# Designing a minibinder against a Liberibacter DUF4065 domain

The target is a DUF4065 domain-containing protein from Liberibacter, possibly one domain of a longer chain. The chosen site is a difficult mix. Aromatic rings offer broad greasy surfaces, but lysines, an arginine and a histidine sit among them, and nearby loops expose backbone groups that can hydrogen-bond. A binder has to cover the rings without leaving the polar groups unsatisfied. The binder here is a small helical protein of 87 residues that meets the site with its second and third helices.

Every structure and every outcome below is a computed prediction, not a laboratory measurement. Each step is judged against the baseline, the best design so far.

Target sequence: MTDKTRKTYPVDLIARYFLSLATSNDHEEDYEPLSHLKLQKLCYYAFGVASSLREENSPPLFEEPIEAWFHGPVVPELYETFKKYKNCNIPEEESATEEQARQIDWIDRKILDDVFYTYGQFTAWKLREMTHSEDPWKDSYNNNTYMSATIYPEKIRNFFIKTISEDYIESYHEYEQENDKKINNSI

Starting binder, the first baseline: MTEEELRKILAEFTKEFIEATKDLEFEEIRTEIAEFLFDLDYMAVSGISNDDVKLSEEDKKALRKVIELLDEVFDELFDEYEKALNQ

Backbone model:
């Protein structure tokens, strides 16, 4: 089967998946627990990477709006969930369970893992500064109205299509093809 | 209060904060500041304080300006402090 329906997930589930990666020993990585601000940036980059890898008319990774705040791209619905932790790291209890993680398709988990490995090495401050220099935030930020501006998905997609590594795109499609063969050959 | 007076007050506070955190790496300190300002950013955008008090449009504008000034003052002082340490 070559025609795959791409899923849309609650941003809450995406965020909790990242939290589980930050606290997991299974990856043998030495990542620190995530603050709320860092979690917001990881979800934003996951949206952008997924958008660049999916077909133009495919559903987005999540549908919750992304807004341009002074602190870069922010998902306000996700903010409401985690604002209680203020500037503290989010506790392990907020992480996705194994059952919740499996609700995310294997190909989308591949994207989330790759985003975590690539961007998770940066501090929340550095990630904010990176988004400040990128067209989606710069073009959408409205400093004079006291209202946040929506960062439209097509602006995010267009930026990431131009900036994502061709080597990564190729490796992602090879990964997808290899696993499709295993699934289709399964009895 | 004028913007210049506010800048002086914030610069003095920022200098004391940097001195109190001198054993931390600069990027760790910048991250703590960004995390702190993130809570204020929510109030400026939503117009609702932690005590459920609605902010006027003038208060939202002032708060947005405070956030921008604090971030700018911290960046300037970090650059100056980093230069002094490298001499």
């Amino acid at each position: 089967m070559t025609d795959k329906t791409r899923k849309t997930y609650p941003v809450d589930l995406i965020a909790r998946y990242f939290l589980s990666l930050a606290t997991s020993n299974d990856h043998e990585e030495d990542y620190e627990p995530l603050s709320h601000l860092k979690l917001q940036k990881l979800c934003y980059y996951a949206f952008g990477v997924a958008s660049s890898l999916r077909e133009e008319n495919s559903p987005p990774l999540f549908e919750e709006p992304i807004e341009a705040w002074f602190h870069g791209p922010v998902v306000p619905e996700l903010y409401e969930t985690f604002k209680k932790y203020k500037n503290c790291n989010i506790p392990e209890e907020e992480s996705a369970t194994e059952e919740q993680a499996r609700q995310i398709d294997w190909i989308d988990r591949k994207i989330l893992d790759d985003v975590f490995y690539t961007y998770g090495q940066f501090t929340a401050w550095k990630l904010r500064e990176m988004t400040h220099s990128e067209d989606p935030w710069k073009d959408s930020y409205n400093n004079n109205t006291y209202m946040s501006a929506t960062i439209y998905p097509e602006k995010i997609r267009n930026f990431f299509i131009k900036t994502i590594s061709e080597d990564y795109i190729e490796s992602y499609h090879e990964y997808e093809q290899e696993n499709d063969k295993k699934i289709n050959n399964s009895i | 209060m004028t913007e210049e007076e506010l800048r002086k007050i914030l610069a003095e506070f920022t200098k004391e904060f940097i001195e109190a955190t001198k054993d931390l790496e600069f990027e760790e300190i910048r991250t703590e500041i960004a995390e702190f300002l993130f809570d204020l950013d929510y109030m400026a955008v939503s117009g609702i304080s932690n005590d459920d008090v609605k902010l006027s449009e003038e208060d939202k504008k002032a708060l947005r300006k405070v956030i921008e000034l604090l971030d700018e003052v911290f960046d300037e002082l970090f650059d100056e402090y980093e230069k002094a340490l490298n001499q």

## Thr31Ser/Leu37Gly

This step makes two swaps on helix 2, Thr31Ser and Leu37Gly, and brings a predicted gain; the pair becomes the new baseline. Binder Thr31 hydrogen-bonds to target Thr123. Ser31 keeps that bond and adds one to the backbone of target Trp125, perhaps because serine is smaller. Position 37 only grazes target His71 before and after, so giving up leucine costs little visible contact. The two effects are not separated.

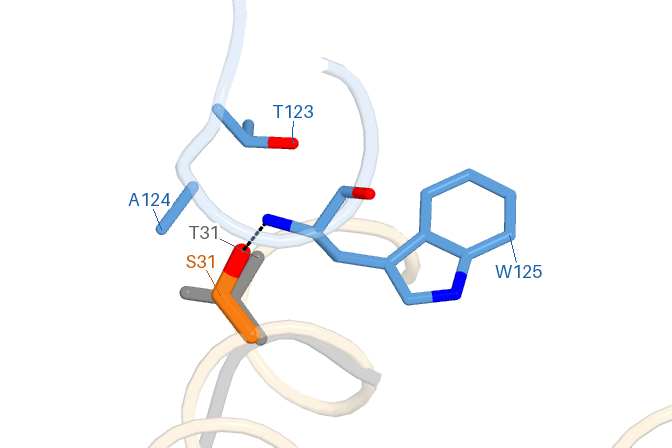
Close-up of Thr31Ser, with the old side chain gray, the new one orange, and target Thr123, Ala124 and Trp125 blue. Only one of the repeated predictions is pictured each time, with dashes for its possible hydrogen bonds; the text counts only contacts that most of the models share.

## Glu35Leu/Asp41Ser/Ile67Lys/Asp71Asn

Two swaps fall on helix 2 (Glu35Leu, Asp41Ser) and two on helix 3 (Ile67Lys, Asp71Asn). Predicted affinity falls sharply, and the baseline stays. In the baseline, Glu35 hydrogen-bonds to target Ser35, Asp41 to target His71 and the Phe70 and His71 backbone, and Asp71 forms a salt bridge with target Arg128, while Ile67 lies against Phe70. The variant has no reliable modelled pose, so its new contacts are unknown. Losing three negative charges at once is a plausible cause.

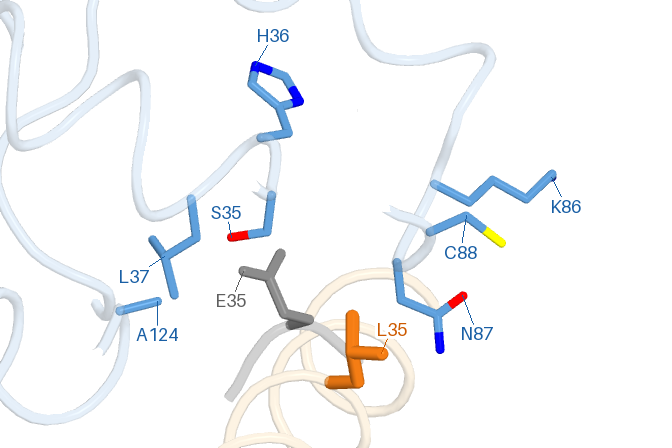
Close-up of Glu35Leu laid onto the earlier design's pose, with target Ser35, His36, Leu37, Lys86, Asn87, Cys88 and Ala124.

## Glu27Lys/Phe38Tyr/Glu68Arg/Asp71Glu

Here Glu27Lys and Phe38Tyr change helix 2, while Glu68Arg and Asp71Glu change helix 3. The result is a large predicted loss, and the baseline is kept. Glu27 had bonded to target Thr123 and touched Trp125; Phe38 had filled a pocket lined by Leu37, Trp69, His71 and Tyr79; Glu68 had rested on Phe70. Again the model settles on no dependable pose. Two acids becoming bases may suit a site containing Arg128 poorly, but no single swap can be blamed.

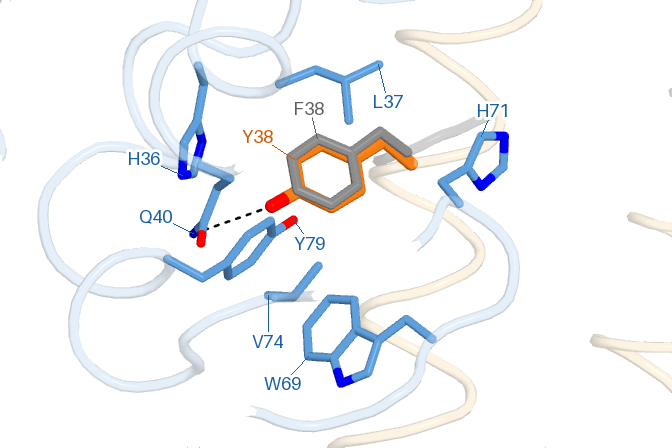
Close-up of Phe38Tyr with target His36, Leu37, Gln40, Trp69, His71, Val74 and Tyr79.

## Glu32Gln/Ala34Asn/Phe38Tyr/Glu68Phe

This step combines Glu32Gln, Ala34Asn and Phe38Tyr on helix 2 with Glu68Phe on helix 3. The modelled interface deteriorates badly, so the baseline is unchanged. Yet several contacts look richer: Gln32 bonds to target Asn87, Asn34 to Arg128, and Tyr38 to Gln40 while keeping most of its pocket. Against that, Phe68 loses its hold on Phe70, and binder Glu27 and Ser31 lose their bonds to Thr123. These contacts do not fully explain so large a drop.

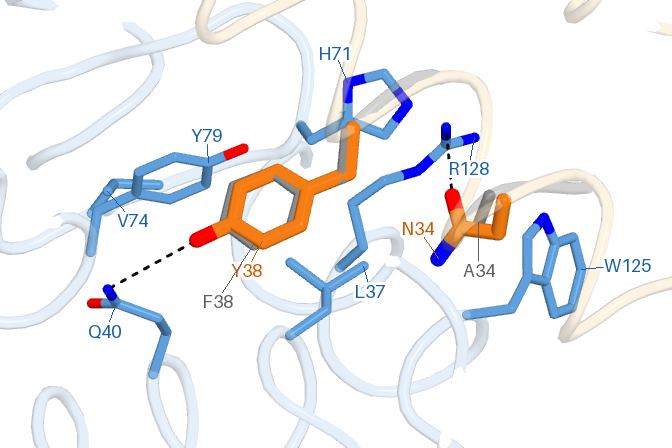
Close-up of Phe38Tyr and Ala34Asn with target Leu37, Gln40, His71, Val74, Tyr79, Trp125 and Arg128.

## Glu27Asp/Ala34Gly

Both swaps, Glu27Asp and Ala34Gly, shorten side chains on helix 2. Predicted affinity falls by a large margin, and the baseline holds. Asp27 still touches target Thr123 but loses the hydrogen bond and the contact with Trp125, perhaps because it is shorter. Ala34 made only glancing contacts, and Gly34 makes fewer. The changes seem too modest to account for the size of the loss.

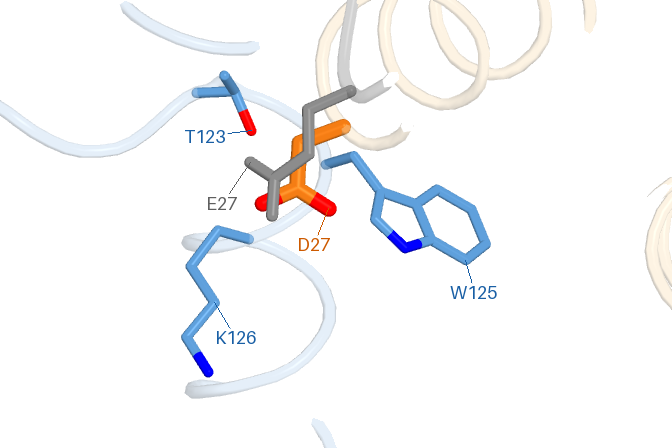
Close-up of Glu27Asp with target Thr123, Trp125 and Lys126.

## Glu32Leu/Phe38Leu/Val45Gln/Ile67Thr

Glu32Leu, Phe38Leu and Val45Gln alter helix 2, and Ile67Thr alters helix 3. This gives a plain predicted loss; the baseline remains. Leu38 keeps target His36, Leu37, Trp69 and Tyr79 but gives up Gln40, His71 and Val74, as expected of a smaller side chain without a ring. Gln45 and Thr67 still touch Trp69 and Phe70, and Leu32 adds almost nothing. Bonds from binder Ser31 and Asp41 also disappear, so the cause is shared or unresolved.

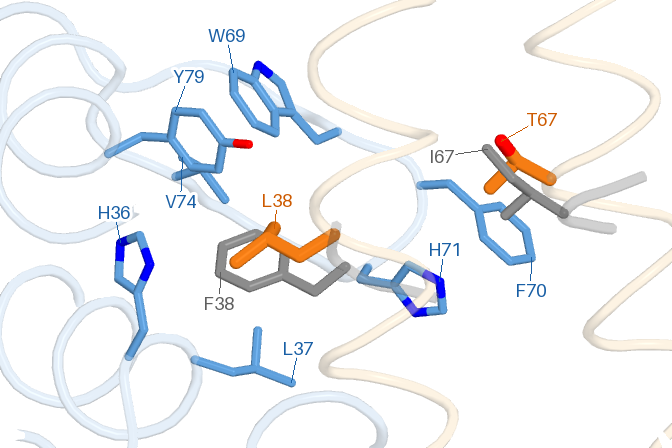
Close-up of Phe38Leu and Ile67Thr with target His36, Leu37, Trp69, Phe70, His71, Val74 and Tyr79.

## Gly37Ser/Asp39Val

With Gly37Ser and Asp39Val, both on helix 2, predicted affinity is essentially level, and the baseline is not replaced. Ser37 gains a hydrogen bond to target His71, but binder Asp41 loses its own bond to that residue. Val39 gives up a bond to Tyr79, though it still covers Lys86 and reaches Asn87. The gains and losses may simply offset each other.

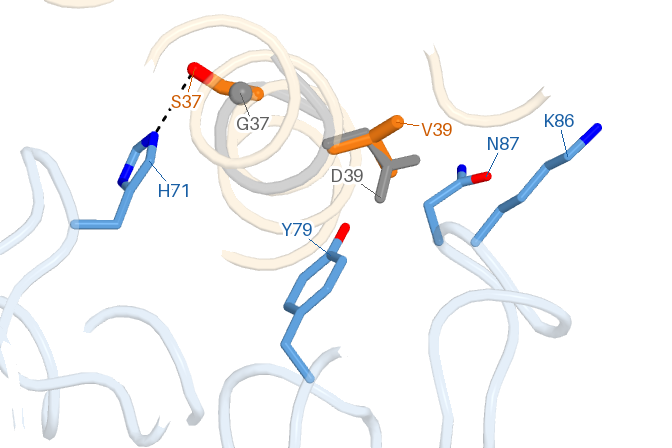
Close-up of Asp39Val and Gly37Ser with target His71, Tyr79, Lys86 and Asn87.

## Glu27Asp/Ala34Val/Phe38Leu/Ile67Val

Three swaps on helix 2, Glu27Asp, Ala34Val and Phe38Leu, join Ile67Val on helix 3. The modelled interface gets worse, and the baseline stands. Val34 makes fuller contact with target Leu37, His71 and Arg128, but Leu38 keeps only Leu37, Trp69 and Tyr79 from the old pocket. Val67 still covers Phe70. The smaller residue at 38 probably contributes, though the swaps are not isolated.

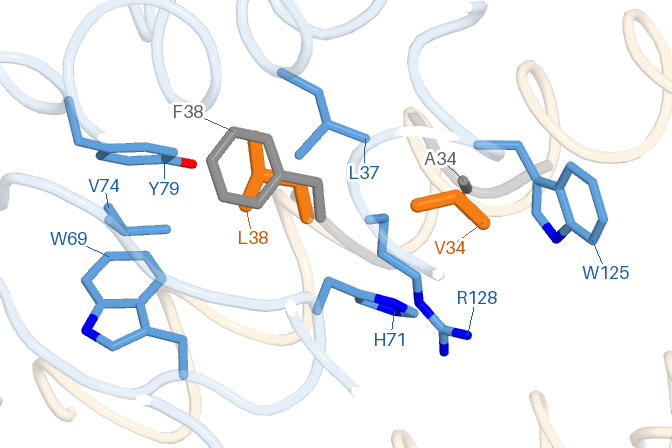
Close-up of Phe38Leu and Ala34Val with target Leu37, Trp69, His71, Val74, Tyr79, Trp125 and Arg128.

## Ala34Leu/Phe38Met/Tyr42Arg/Glu68Lys

Ala34Leu, Phe38Met and Tyr42Arg sit on helix 2, and Glu68Lys on helix 3. A large predicted loss follows, with no change of baseline. Tyr42 had lain on target Trp69 and Tyr79 and bonded to Glu80 and Lys83. No trustworthy pose emerges for the variant. Removing two aromatic rings from a ring-rich site is a reasonable suspect, but the combination hides each swap's share.

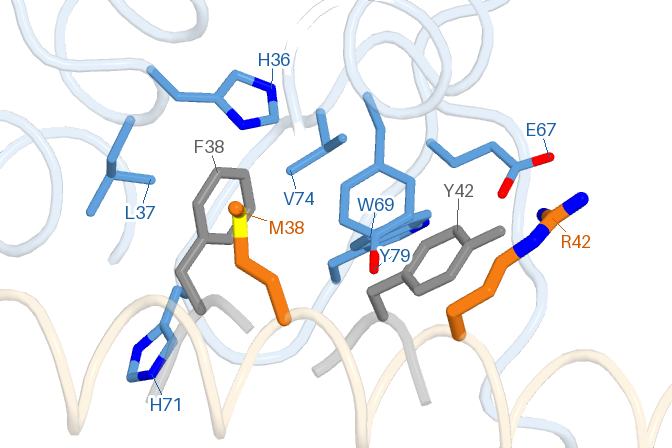
Close-up of Phe38Met and Tyr42Arg with target His36, Leu37, Glu67, Trp69, His71, Val74 and Tyr79.

## Phe38Leu/Asp41Glu/Arg64Phe

Phe38Leu and Asp41Glu on helix 2 are paired with Arg64Phe on helix 3. The prediction barely moves, so the baseline carries on. Glu41 reproduces every contact of Asp41, including the bonds to target His71 and the Phe70 and His71 backbone; it keeps the same charge. Phe64 covers Thr145 as well as Tyr146. Leu38, however, loses His36, Gln40 and Val74, which may cancel a benefit elsewhere.

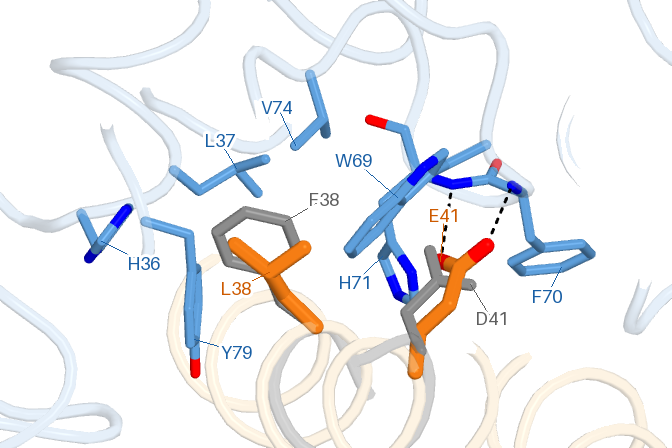
Close-up of Phe38Leu and Asp41Glu with target His36, Leu37, Trp69, Phe70, His71, Val74 and Tyr79.

## Glu27Asp/Asp41Glu/Lys60Arg/Arg64Phe

This step places Glu27Asp and Asp41Glu on helix 2, and Lys60Arg and Arg64Phe on helix 3. Predicted affinity rises, and the four swaps enter the baseline. Phe64 now spreads over target Phe70, Asn144, Thr145 and Tyr146, where Arg64 met only Tyr146; an aromatic side chain plausibly suits this patch. Arg60 also reaches Tyr146, and Glu41 retains its bonds. Asp27 loses its bond to Thr123 here too, so that swap alone is unlikely to explain the earlier large loss beside Ala34Gly.

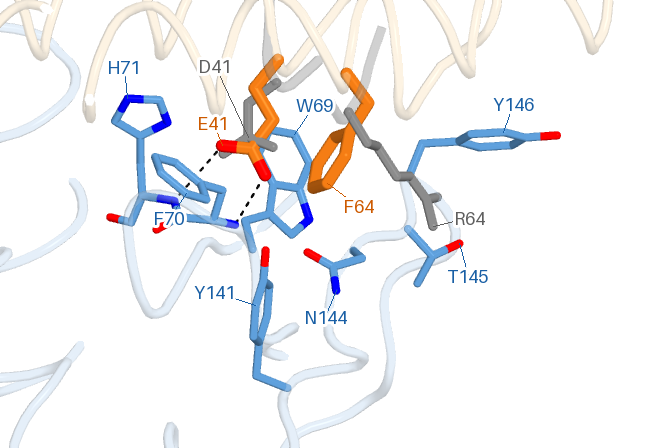
Close-up of Asp41Glu and Arg64Phe with target Trp69, Phe70, His71, Tyr141, Asn144, Thr145 and Tyr146.

## Glu57Ile/Phe64Tyr/Glu68Met

All three swaps, Glu57Ile, Phe64Tyr and Glu68Met, lie on helix 3. Predicted affinity shows no real change, and the baseline is retained. Tyr64 gains a hydrogen bond to target Tyr141 but no longer covers Phe70. Met68 keeps Phe70 and adds Asn144, while position 57 hardly meets Tyr146 either way. The new polar bond may be offset by the lost ring contact.

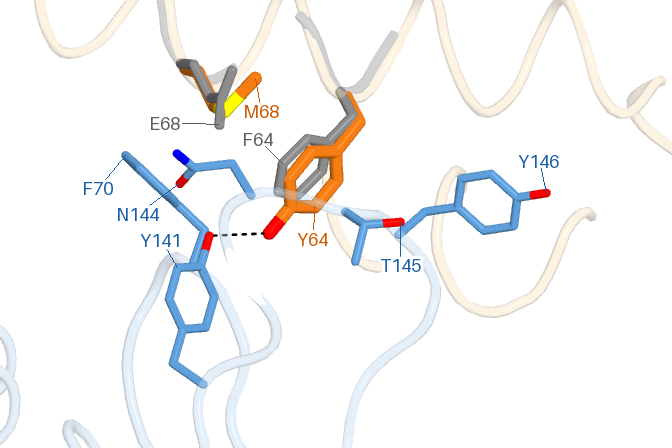
Close-up of Phe64Tyr and Glu68Met with target Phe70, Tyr141, Asn144, Thr145 and Tyr146.

## Asp39Asn/Ile67Val/Glu68Met

Asp39Asn on helix 2 is combined with Ile67Val and Glu68Met on helix 3. The modelled interface improves, and this becomes the baseline. Asn39 hydrogen-bonds to target Tyr79 while still covering Lys86. Val67 holds Phe70 as Ile67 did, and Met68 covers Phe70 and Asn144, which may favor an uncharged, flexible side chain. Which swap matters most is not resolved.

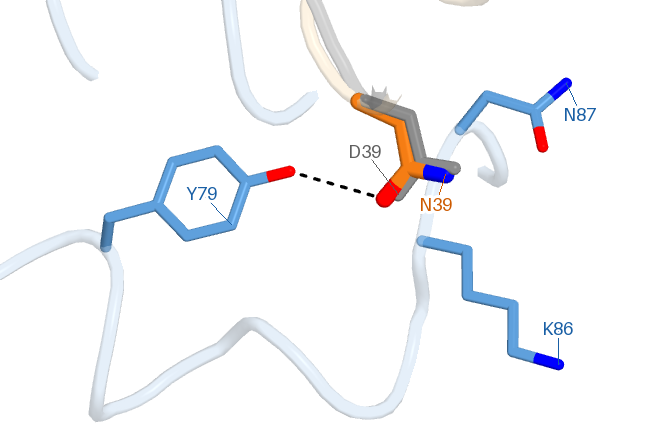
Close-up of Asp39Asn with target Tyr79, Lys86 and Asn87.

## Glu35Asn/Asp71Asn

Glu35Asn on helix 2 and Asp71Asn on helix 3 each replace an acid with a neutral amide. A predicted loss results, leaving the baseline in place. Asn35 keeps its bond to target Ser35 but loses the one to the Leu37 backbone and its contact with that side chain. Asn71 still bonds to Arg128, but without a negative charge it cannot form the salt bridge. Either change could contribute.

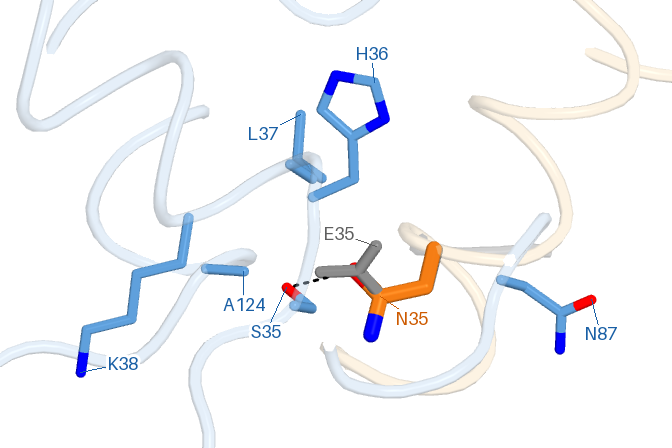
Close-up of Glu35Asn with target Ser35, His36, Leu37, Lys38, Asn87 and Ala124.

## Arg30Val/Gly37Tyr

Both swaps, Arg30Val and Gly37Tyr, are on helix 2. The predicted loss is large, and the baseline does not move. Val30 still touches target Trp125, and Tyr37 gains contact with His71 and Trp125. Meanwhile binder Asp27 loses Trp125 and Asn39 loses Lys86. Tyrosine's bulk may disturb its neighbors, but the contacts alone do not settle the matter.

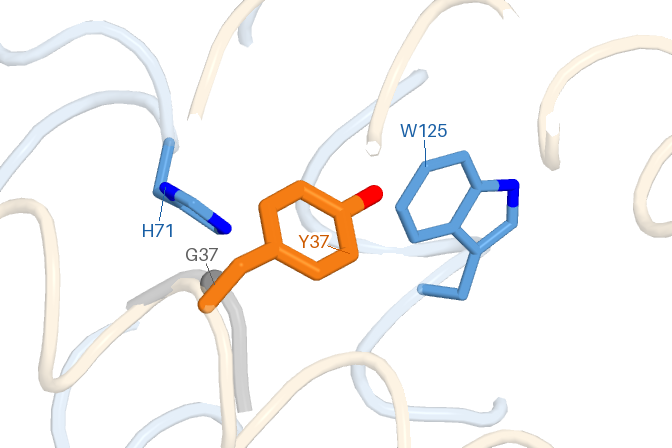
Close-up of Gly37Tyr with target His71 and Trp125.

## The resulting design

The best design is the baseline formed by Asp39Asn/Ile67Val/Glu68Met on top of the earlier accepted swaps. It shows a large predicted gain over the starting binder, with a confidently modelled interface.

Final binder sequence: MTEEELRKILAEFTKEFIEATKDLEFDEIRSEIAEFGFNLEYMAVSGISNDDVKLSEEDRKALFKVVMLLDEVFDELFDEYEKALNQ

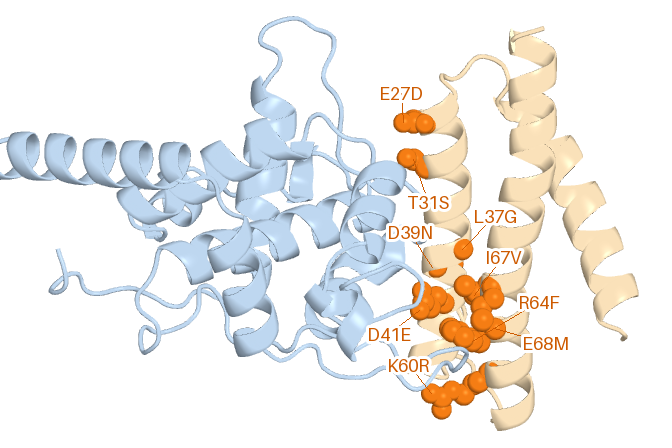
The whole final complex, with the target pale blue, the binder pale orange, and side chains that differ from the start shown as orange spheres.

## What this target wants from a binder

The predictions favor phenylalanine at binder position 38, in the pocket formed by target His36, Leu37, Trp69, His71 and Tyr79. No step with leucine, methionine or tyrosine there improves on the baseline, though other swaps always came along. Tyr42 beside it supplies another ring and polar contacts; its one replacement, arginine, appears in a poor combination.

Acids look useful at 35, 41 and 71, facing target Ser35, the Phe70–His71 loop and Arg128. At 41, glutamate holds the contacts of aspartate, whereas steps that neutralize 35 and 71 together are predicted to be worse. A small hydroxyl at 31 suits the stretch from Thr123 to Trp125, and asparagine at 39 can serve both Tyr79 and Lys86.

On helix 3, an aromatic residue at 64 and greasy ones at 67 and 68 suit target Phe70 and its surroundings. Phenylalanine at 64 and methionine at 68 both occur in improved designs, while lysine or arginine at 68 occurs only in poor ones.

Tight spots deserve caution. Ala34 is best left alone on this evidence, since every step replacing it is predicted to lose, and Gly37 is a risky place for a large ring. Extra contacts by themselves are no guarantee of a better prediction.